The starting design was a 71-residue minibinder that laid its first helix, first strand and nearby loops against a bacterial 8-oxo-dGTP diphosphatase.

Target: MNDLANTGKRLLLVAACALVDTDGRVLLAQRPEGKQFAGLWEFPGGKVEPGETPEQCIIRELHEEIGIETDIPCLAPLTFASHSYDDFHLLMPLFVCRRFRGIAQPREGQALKWVRPREMRDYPMPPADAPLIPFLIDLL

Starting binder: GELEEMTVDEALEILARHLKRQLLASPDPNISATLVIYVPDDDDGDPDALRAVVFDLRRRGDRARVTFRRR

Predicted complex (target, then binder):
């Protein structure tokens, strides 16, 4: 029908998940070399695909990235981030998950670390993720 | 490639559903709030142009409604 190209900055919808273990520690993943924000720490997650809910995205991404299994009812909606980068605008729903199965394994070259909530302040994070840390410290 | 890109409106609908679930998870059964965010303006020729989106958030007991409009 209409073939005109979209000229606005691209919007990226990313779902992210704060996994919390039985000791109350949160899993952070460090971006590998060769990617945007290499060396920064973030919550596991990824791009929401068309036809997929953020919860379904988290289920898929946790399995693919770190071999973790969980279920949609175990993903509690917590907050979201909205941030404009140079090349795209990010919208990022954030979930908390306390019930999951498996042992987190770095399946995509990332470093993984379980950290206490207050220690998250010591880890450099992308601009979109960093403002979420105070909320998580208060809740976890 | 053949990547199907999500439109701004599709992303906003998904965020609205996320916000609705958030409202229903709150311990406060009565919420009325307005939230404004800025997203890319896909009808403008300027790739850096942003457009305001106004979300109206309402919860009464076990019911919640989230609507939005682009300005």
């Amino acid at each position: 029908m209409n073939d005109l190209a979209n000229t606005g900055k691209r919007l990226l919808l990313v779902a992210a998940c704060a996994l919390v273990d039985t000791d109350g520690r949160v899993l952070l993943a460090q971006r590998p070399e060769g990617k945007q924000f290499a060396g920064l720490w973030e919550f596991p997650g990824g791009k929401v695909e068309p036809g997929e809910t953020p919860e379904q995205c988290i289920i898929r991404e946790l399995h693919e990235e770190i071999g973790i299994e969980t279920d949609i009812p175990c993903l509690a909606p917590l907050t979201f981030a909205s941030h404009s980068y140079d090349d795209f605008h990010l919208l990022m729903p954030l979930f908390v998950c306390r019930r999951f199965r498996g042992i987190a394994q770095p399946r995509e070259g990332q470093a993984l670390k379980w950290v206490r909530p207050r220690e998250m302040r010591d880890y450099p994070m992308p601009p979109a993720d960093a403002p979420l840390i105070p909320f998580l410290i208060d809740l976890l | 490639g053949e990547l199907e890109e999500m439109t701004v409106d599709e992303a906003l609908e998904i965020l609205a559903r996320h916000l609705k679930r958030q409202l229903l998870a709150s311990p406060d059964p009565n919420i009325s709030a307005t939230l404004v965010i800025y997203v890319p303006d896909d009808d403008d020729g300027d790739p850096d142009a942003l457009r305001a989106v106004v979300f109206d958030l309402r919860r009464r007991g076990d019911r919640a409604r989230v609507t939005f409009r682009r300005r």

The helix covered target Leu11, Leu13, Phe80 and Pro93, with binder His18 hydrogen-bonding to the target backbone and binder Arg21 pairing with target Glu55. The strand ran from target Phe80 toward His89. All structures and effects described here were computed by structure prediction, and binding was never measured.

## Variant 1

M6V gave stronger predicted binding and was kept. In the binder's N-terminal loop, methionine had touched target Leu13 and Val48, whereas valine touched only Leu13. A compact side chain may fit better, though the contacts alone don't explain the gain.

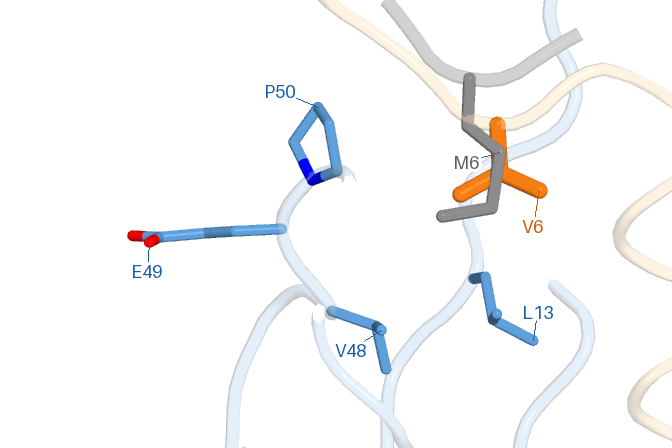
M6V, with the old side chain gray, the new one orange, and target Leu13, Val48, Glu49 and Pro50 blue. These views use one predicted model apiece and draw its polar contacts as dashes; the description keeps to bonds found in a majority of the models.

## Variant 2

V8I/P40S/D48E made predicted binding much weaker and was dropped. The original residues had contacted target Leu11, His89 and Lys9, respectively. The variant could not be placed reliably, leaving the cause unclear.

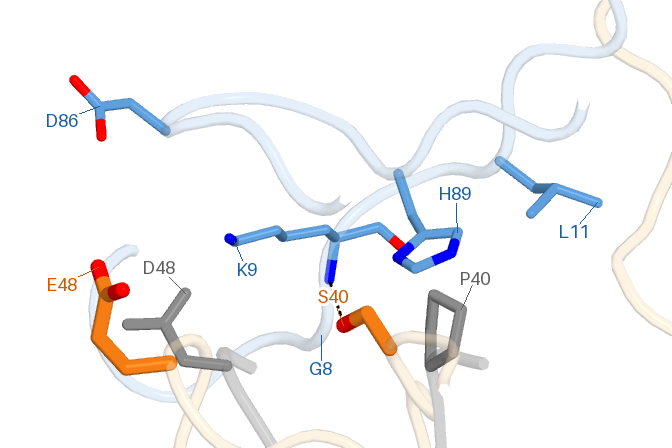
P40S and D48E beside target Lys9, Leu11 and His89.

## Variant 3

With E4G/V8L/Q22A, predicted binding was much stronger, making this the best design so far. Binder Gly4 and Val6 gained backbone hydrogen bonds to target Leu13 and Leu11, and binder Glu2 paired with target Arg10. Glycine's flexibility may have let the loop settle along the target strand. In the helix, Leu8 still met target Leu11, while Ala22 kept its packing but lost glutamine's hydrogen bond to target Leu78. No substitution was tested alone.

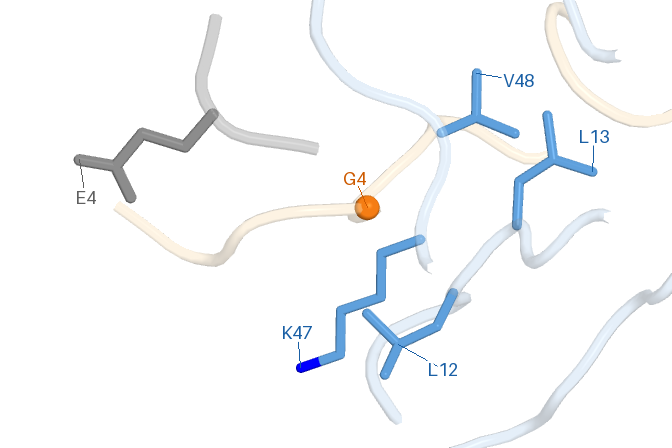
E4G near target Leu13 and Val48, with the old binder laid onto the new pose.

## Variant 4

I14L/L15M/L19M was rejected for much weaker predicted binding. Along the helix, position 14 lost target Pro54 and only grazed Leu13, and position 15 lost target Leu91, although position 19 added target Thr79. All three stayed hydrophobic, suggesting that shape matters on this face.

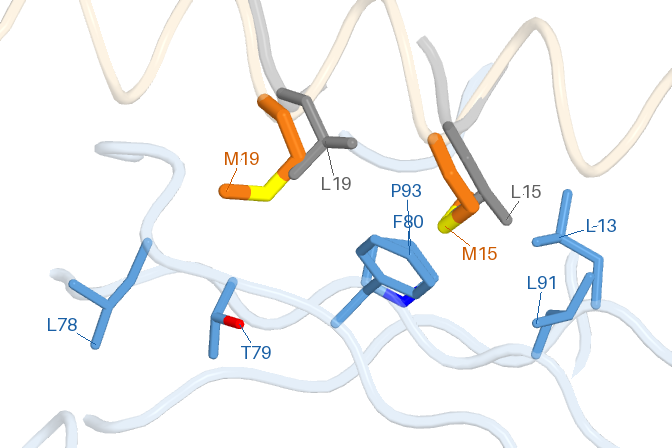
L15M and L19M against target Thr79, Phe80, Leu91 and Pro93.

## Variant 5

D41S left predicted binding about the same and was not kept. Neither side chain at this loop position made a lasting target contact.

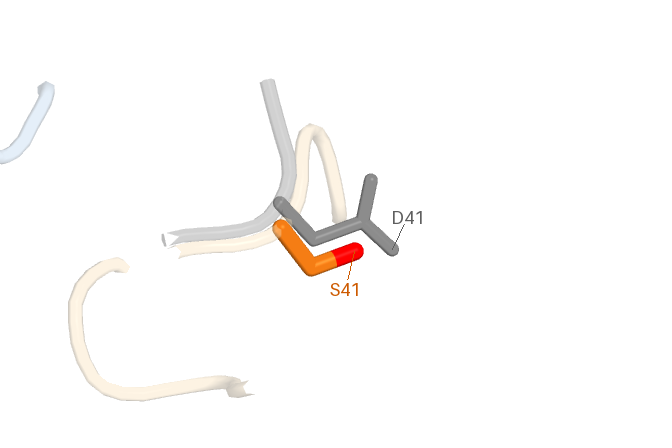
D41S, with no target residue close enough to draw.

## Variant 6

D41N also made little difference to predicted binding, so binder Asp41 stayed. Asparagine merely brushed target Gly8, and the charge here seemed unimportant.

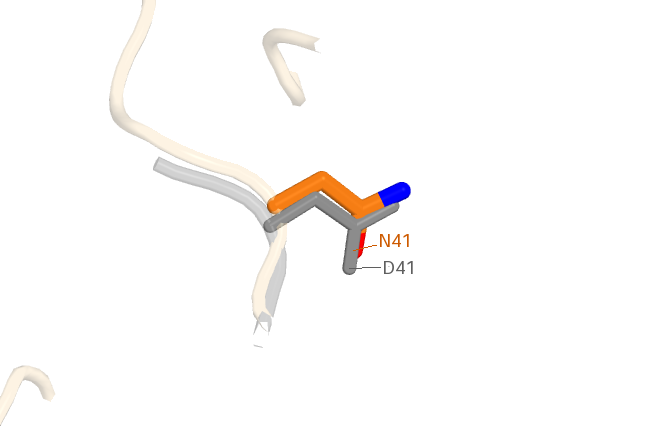
D41N, with no target residue in drawing range.

## Variant 7

After R17I/A22K/L35N, predicted binding was essentially unchanged, and the set was left behind. Binder position 17 lost its salt bridge to target Glu55, and position 35 left target Phe80. Binder Lys22 gained a hydrogen bond to the backbone of target Leu78, and other polar contacts appeared, so gains may have offset losses.

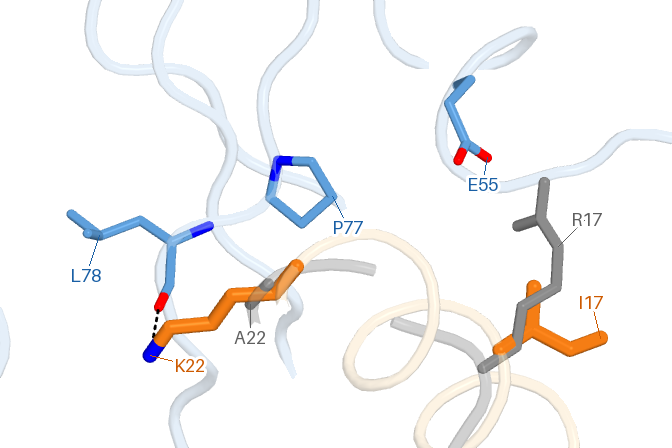
A22K and R17I near target Glu55, Pro77 and Leu78.

## Variant 8

L3D/L15F/H18R produced far weaker predicted binding and was discarded. No reliable binding arrangement emerged. Binder Leu15 had nestled among target Phe80, Leu91 and Pro93, while binder His18 had hydrogen-bonded to the backbone of target Thr79 and Leu94. Larger residues may not fit there, and binder Asp3 might also repel target Glu49.

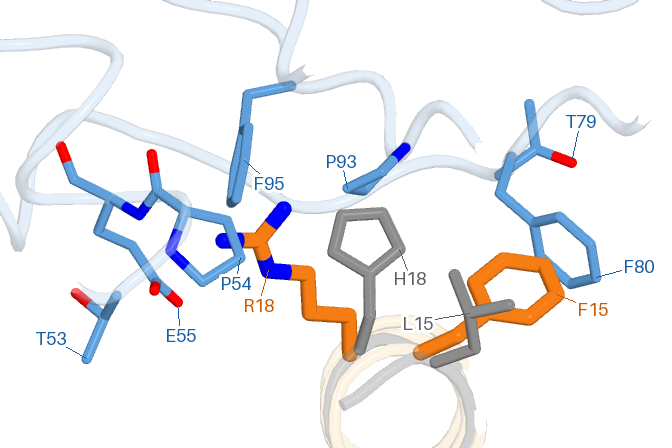
H18R and L15F laid onto the earlier design's pose, near target Thr79, Phe80, Pro93 and Phe95.

## Variant 9

E2M/L8F/P40M was much weaker in predicted binding and was not retained. Binder Met2 replaced the salt bridge to target Arg10 with packing, and binder Phe8 still met target Leu11. At position 40, methionine lost proline's contacts with target Leu11 and His89, one plausible cause among several.

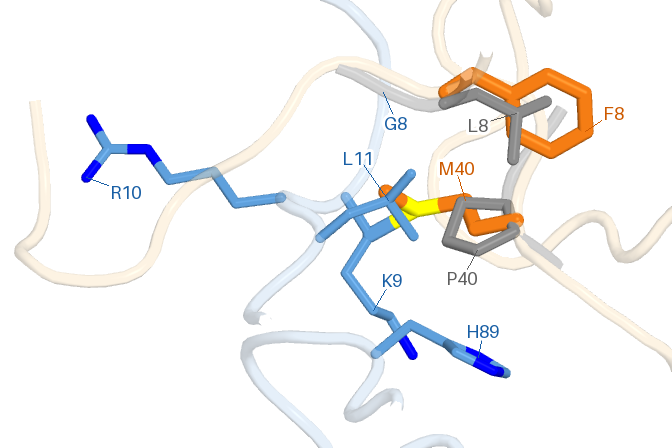
P40M and L8F beside target Lys9, Arg10, Leu11 and His89.

## Variant 10

For A11I/P40S/D42N, predicted binding was far weaker, and the best design so far stood. The modelled complex was too uncertain to interpret. Binder Ala11 and Asp42 had hardly reached the target, so losing the well-packed Pro40 is a suspect, as is crowding by isoleucine.

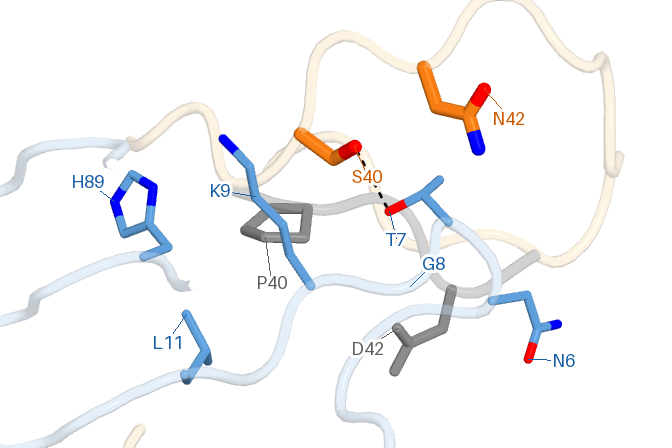
P40S and D42N near target Gly8, Lys9, Leu11 and His89.

## Variant 11

E2K/I14V/F55T led to much weaker predicted binding and was dropped. The binder shifted, position 2 lost its salt bridge to target Arg10, and position 55, on the second strand, lost target Phe80. Binder Val14 kept isoleucine's partners. Charge reversal or the smaller side chains could have contributed.

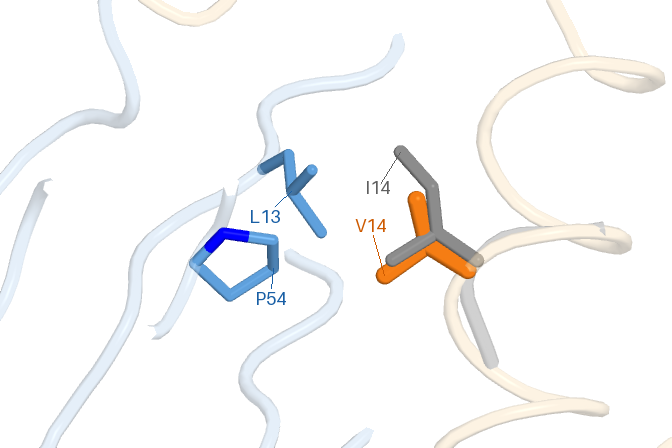
I14V against target Leu13 and Pro54.

## Variant 12

L8M alone made predicted binding much weaker, so binder Leu8 stayed. Methionine still touched target Leu11, but contacts elsewhere changed, including losses at target Arg10 and Pro93. Leucine's shape may seat the start of the helix better than a flexible, unbranched chain does.

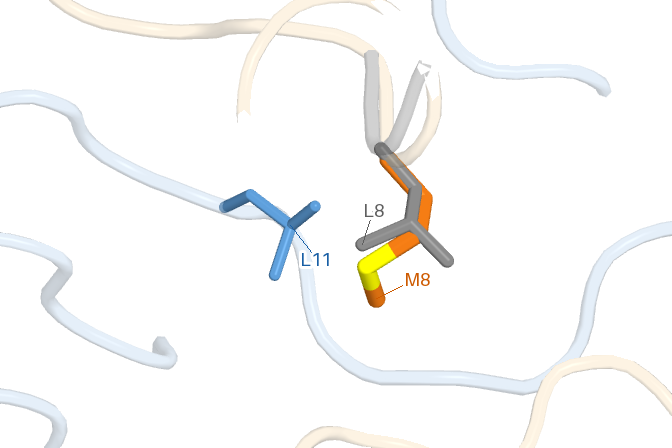
L8M against target Leu11.

## Variant 13

L3V/L35I/V39L held predicted binding roughly level and was not adopted. Binder position 3 moved from target Glu49 to Lys47, position 35 stayed on target Phe80, and position 39 added target Leu91. Binder Leu15 and Phe55 lost target Pro93 and Phe80, respectively, without evident net cost.

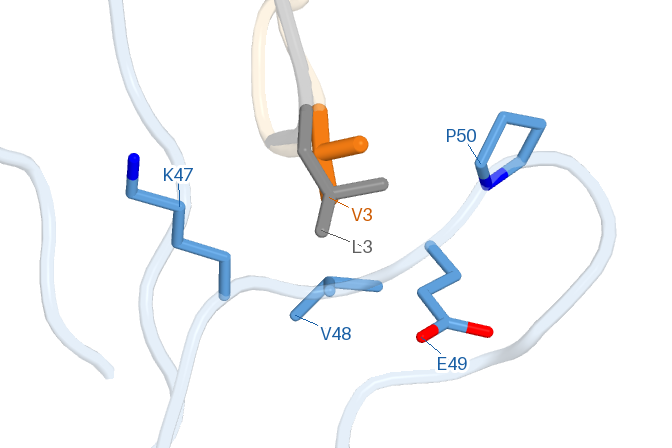
L3V beside target Lys47 and Glu49.

## Variant 14

A25L/Y38E/L50R brought stronger predicted binding and was carried forward. On the helix, Leu25 reached target Ala76, where alanine had made no stable contact. Binder position 38 still only skimmed the target, and binder Arg50 sat near the like-charged target Lys9. The added hydrophobic packing is the likeliest explanation, though it was not isolated.

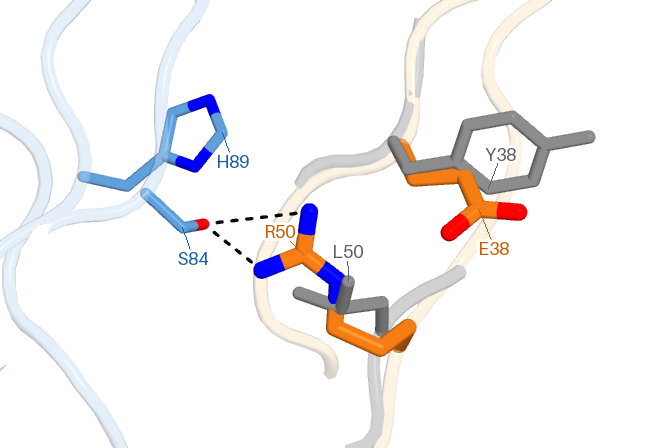
L50R and Y38E near target Ser84 and His89.

## Variant 15

D48N had no appreciable effect on predicted binding and was set aside. In this design, neither loop residue engaged the target consistently.

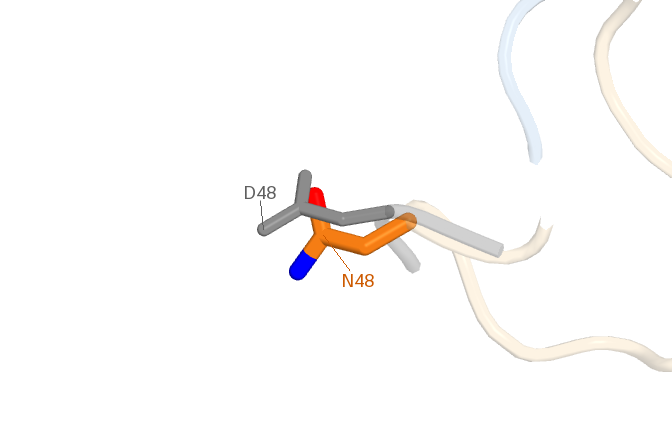
D48N, with no target residue near enough to show.

## Variant 16

With D43E, predicted binding stayed similar, and binder Asp43 remained. Lengthening this acidic loop residue created no persistent contact.

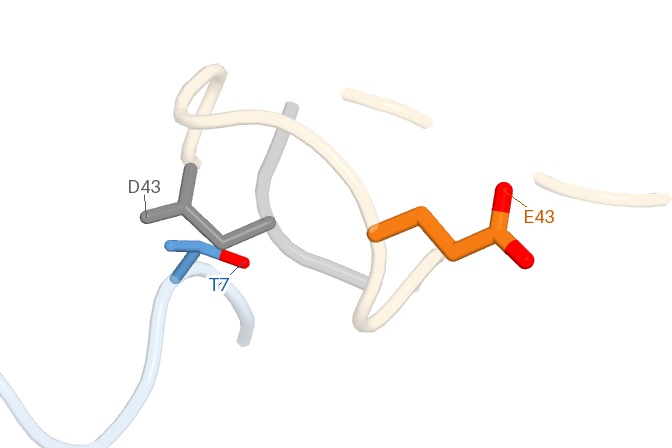
D43E near target Thr7.

## Variant 17

E2P/R21K/R60E scarcely changed predicted binding and was not kept. Binder Lys21 preserved the salt bridge to target Glu55, and position 60 stayed off the interface. Binder Pro2 gave up the pairing with target Arg10, suggesting that bridge was dispensable.

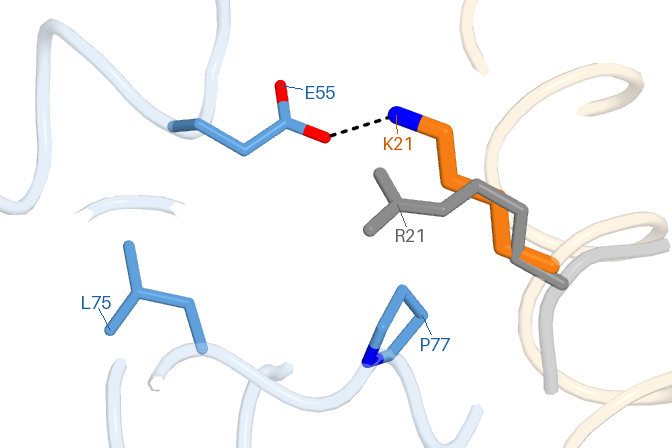
R21K beside target Glu55, Leu75 and Pro77.

## Variant 18

E2R/P40D/F55V resulted in much weaker predicted binding and was rejected. Binder Arg2 put a positive charge beside target Arg10, and binder Val55 no longer reached target Phe80. Binder Asp40 gained polar contacts with target Lys9 and Ser84 but lost Leu11 and His89. The new bonds apparently could not offset the repulsion or lost packing.

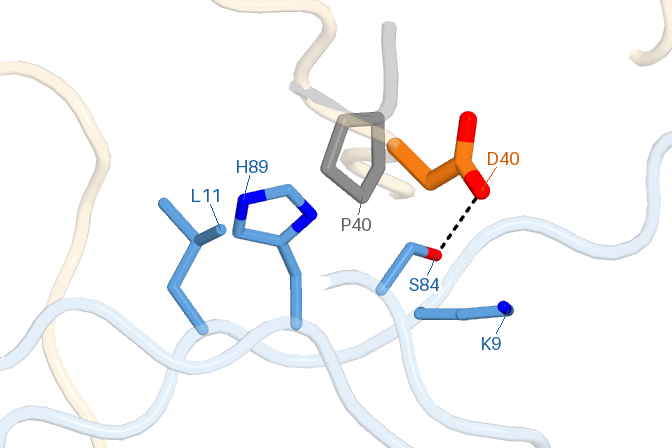
P40D among target Lys9, Leu11, Ser84 and His89.

## What the predictions favor

The best design overall combined M6V, E4G/V8L/Q22A and A25L/Y38E/L50R, with much stronger predicted binding than the start.

Final binder: GELGEVTLDEALEILARHLKRALLLSPDPNISATLVIEVPDDDDGDPDARRAVVFDLRRRGDRARVTFRRR

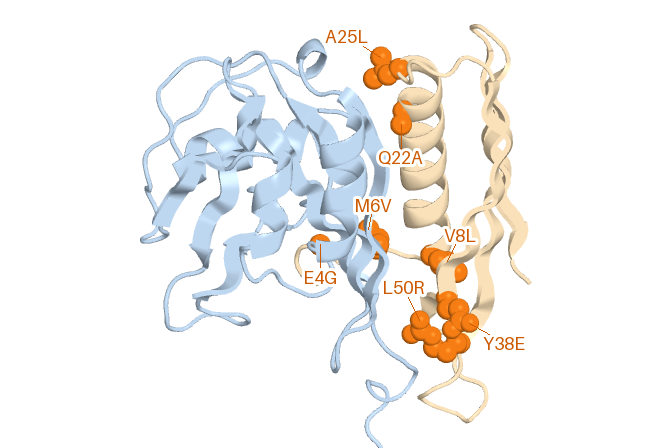
The final complex, with the target pale blue, the binder pale orange and the side chains that differ from the start as orange spheres.

The predictions favor a binder loop that pairs its backbone with target Leu11 and Leu13, here using Gly4 and a compact Val6. On the helix, they favor branched hydrophobic residues at Leu8, Ile14, Leu15 and Leu19, probably extended by Leu25, with His18 bonding to the target backbone and a positive residue at 21 facing target Glu55. On the strands, binder Pro40 covers target Leu11 and His89, while binder Ile37 and Phe55 flank target Phe80. Only the preferences at positions 6 and 8 rest on single substitutions.

Binder positions 41, 43 and 48 tolerated small polar changes made singly. The predictions argue against methionine at 8 and, less certainly, against replacing Pro40, shrinking Phe55, reshaping Leu15 or His18, or putting a positive charge at position 2 beside target Arg10.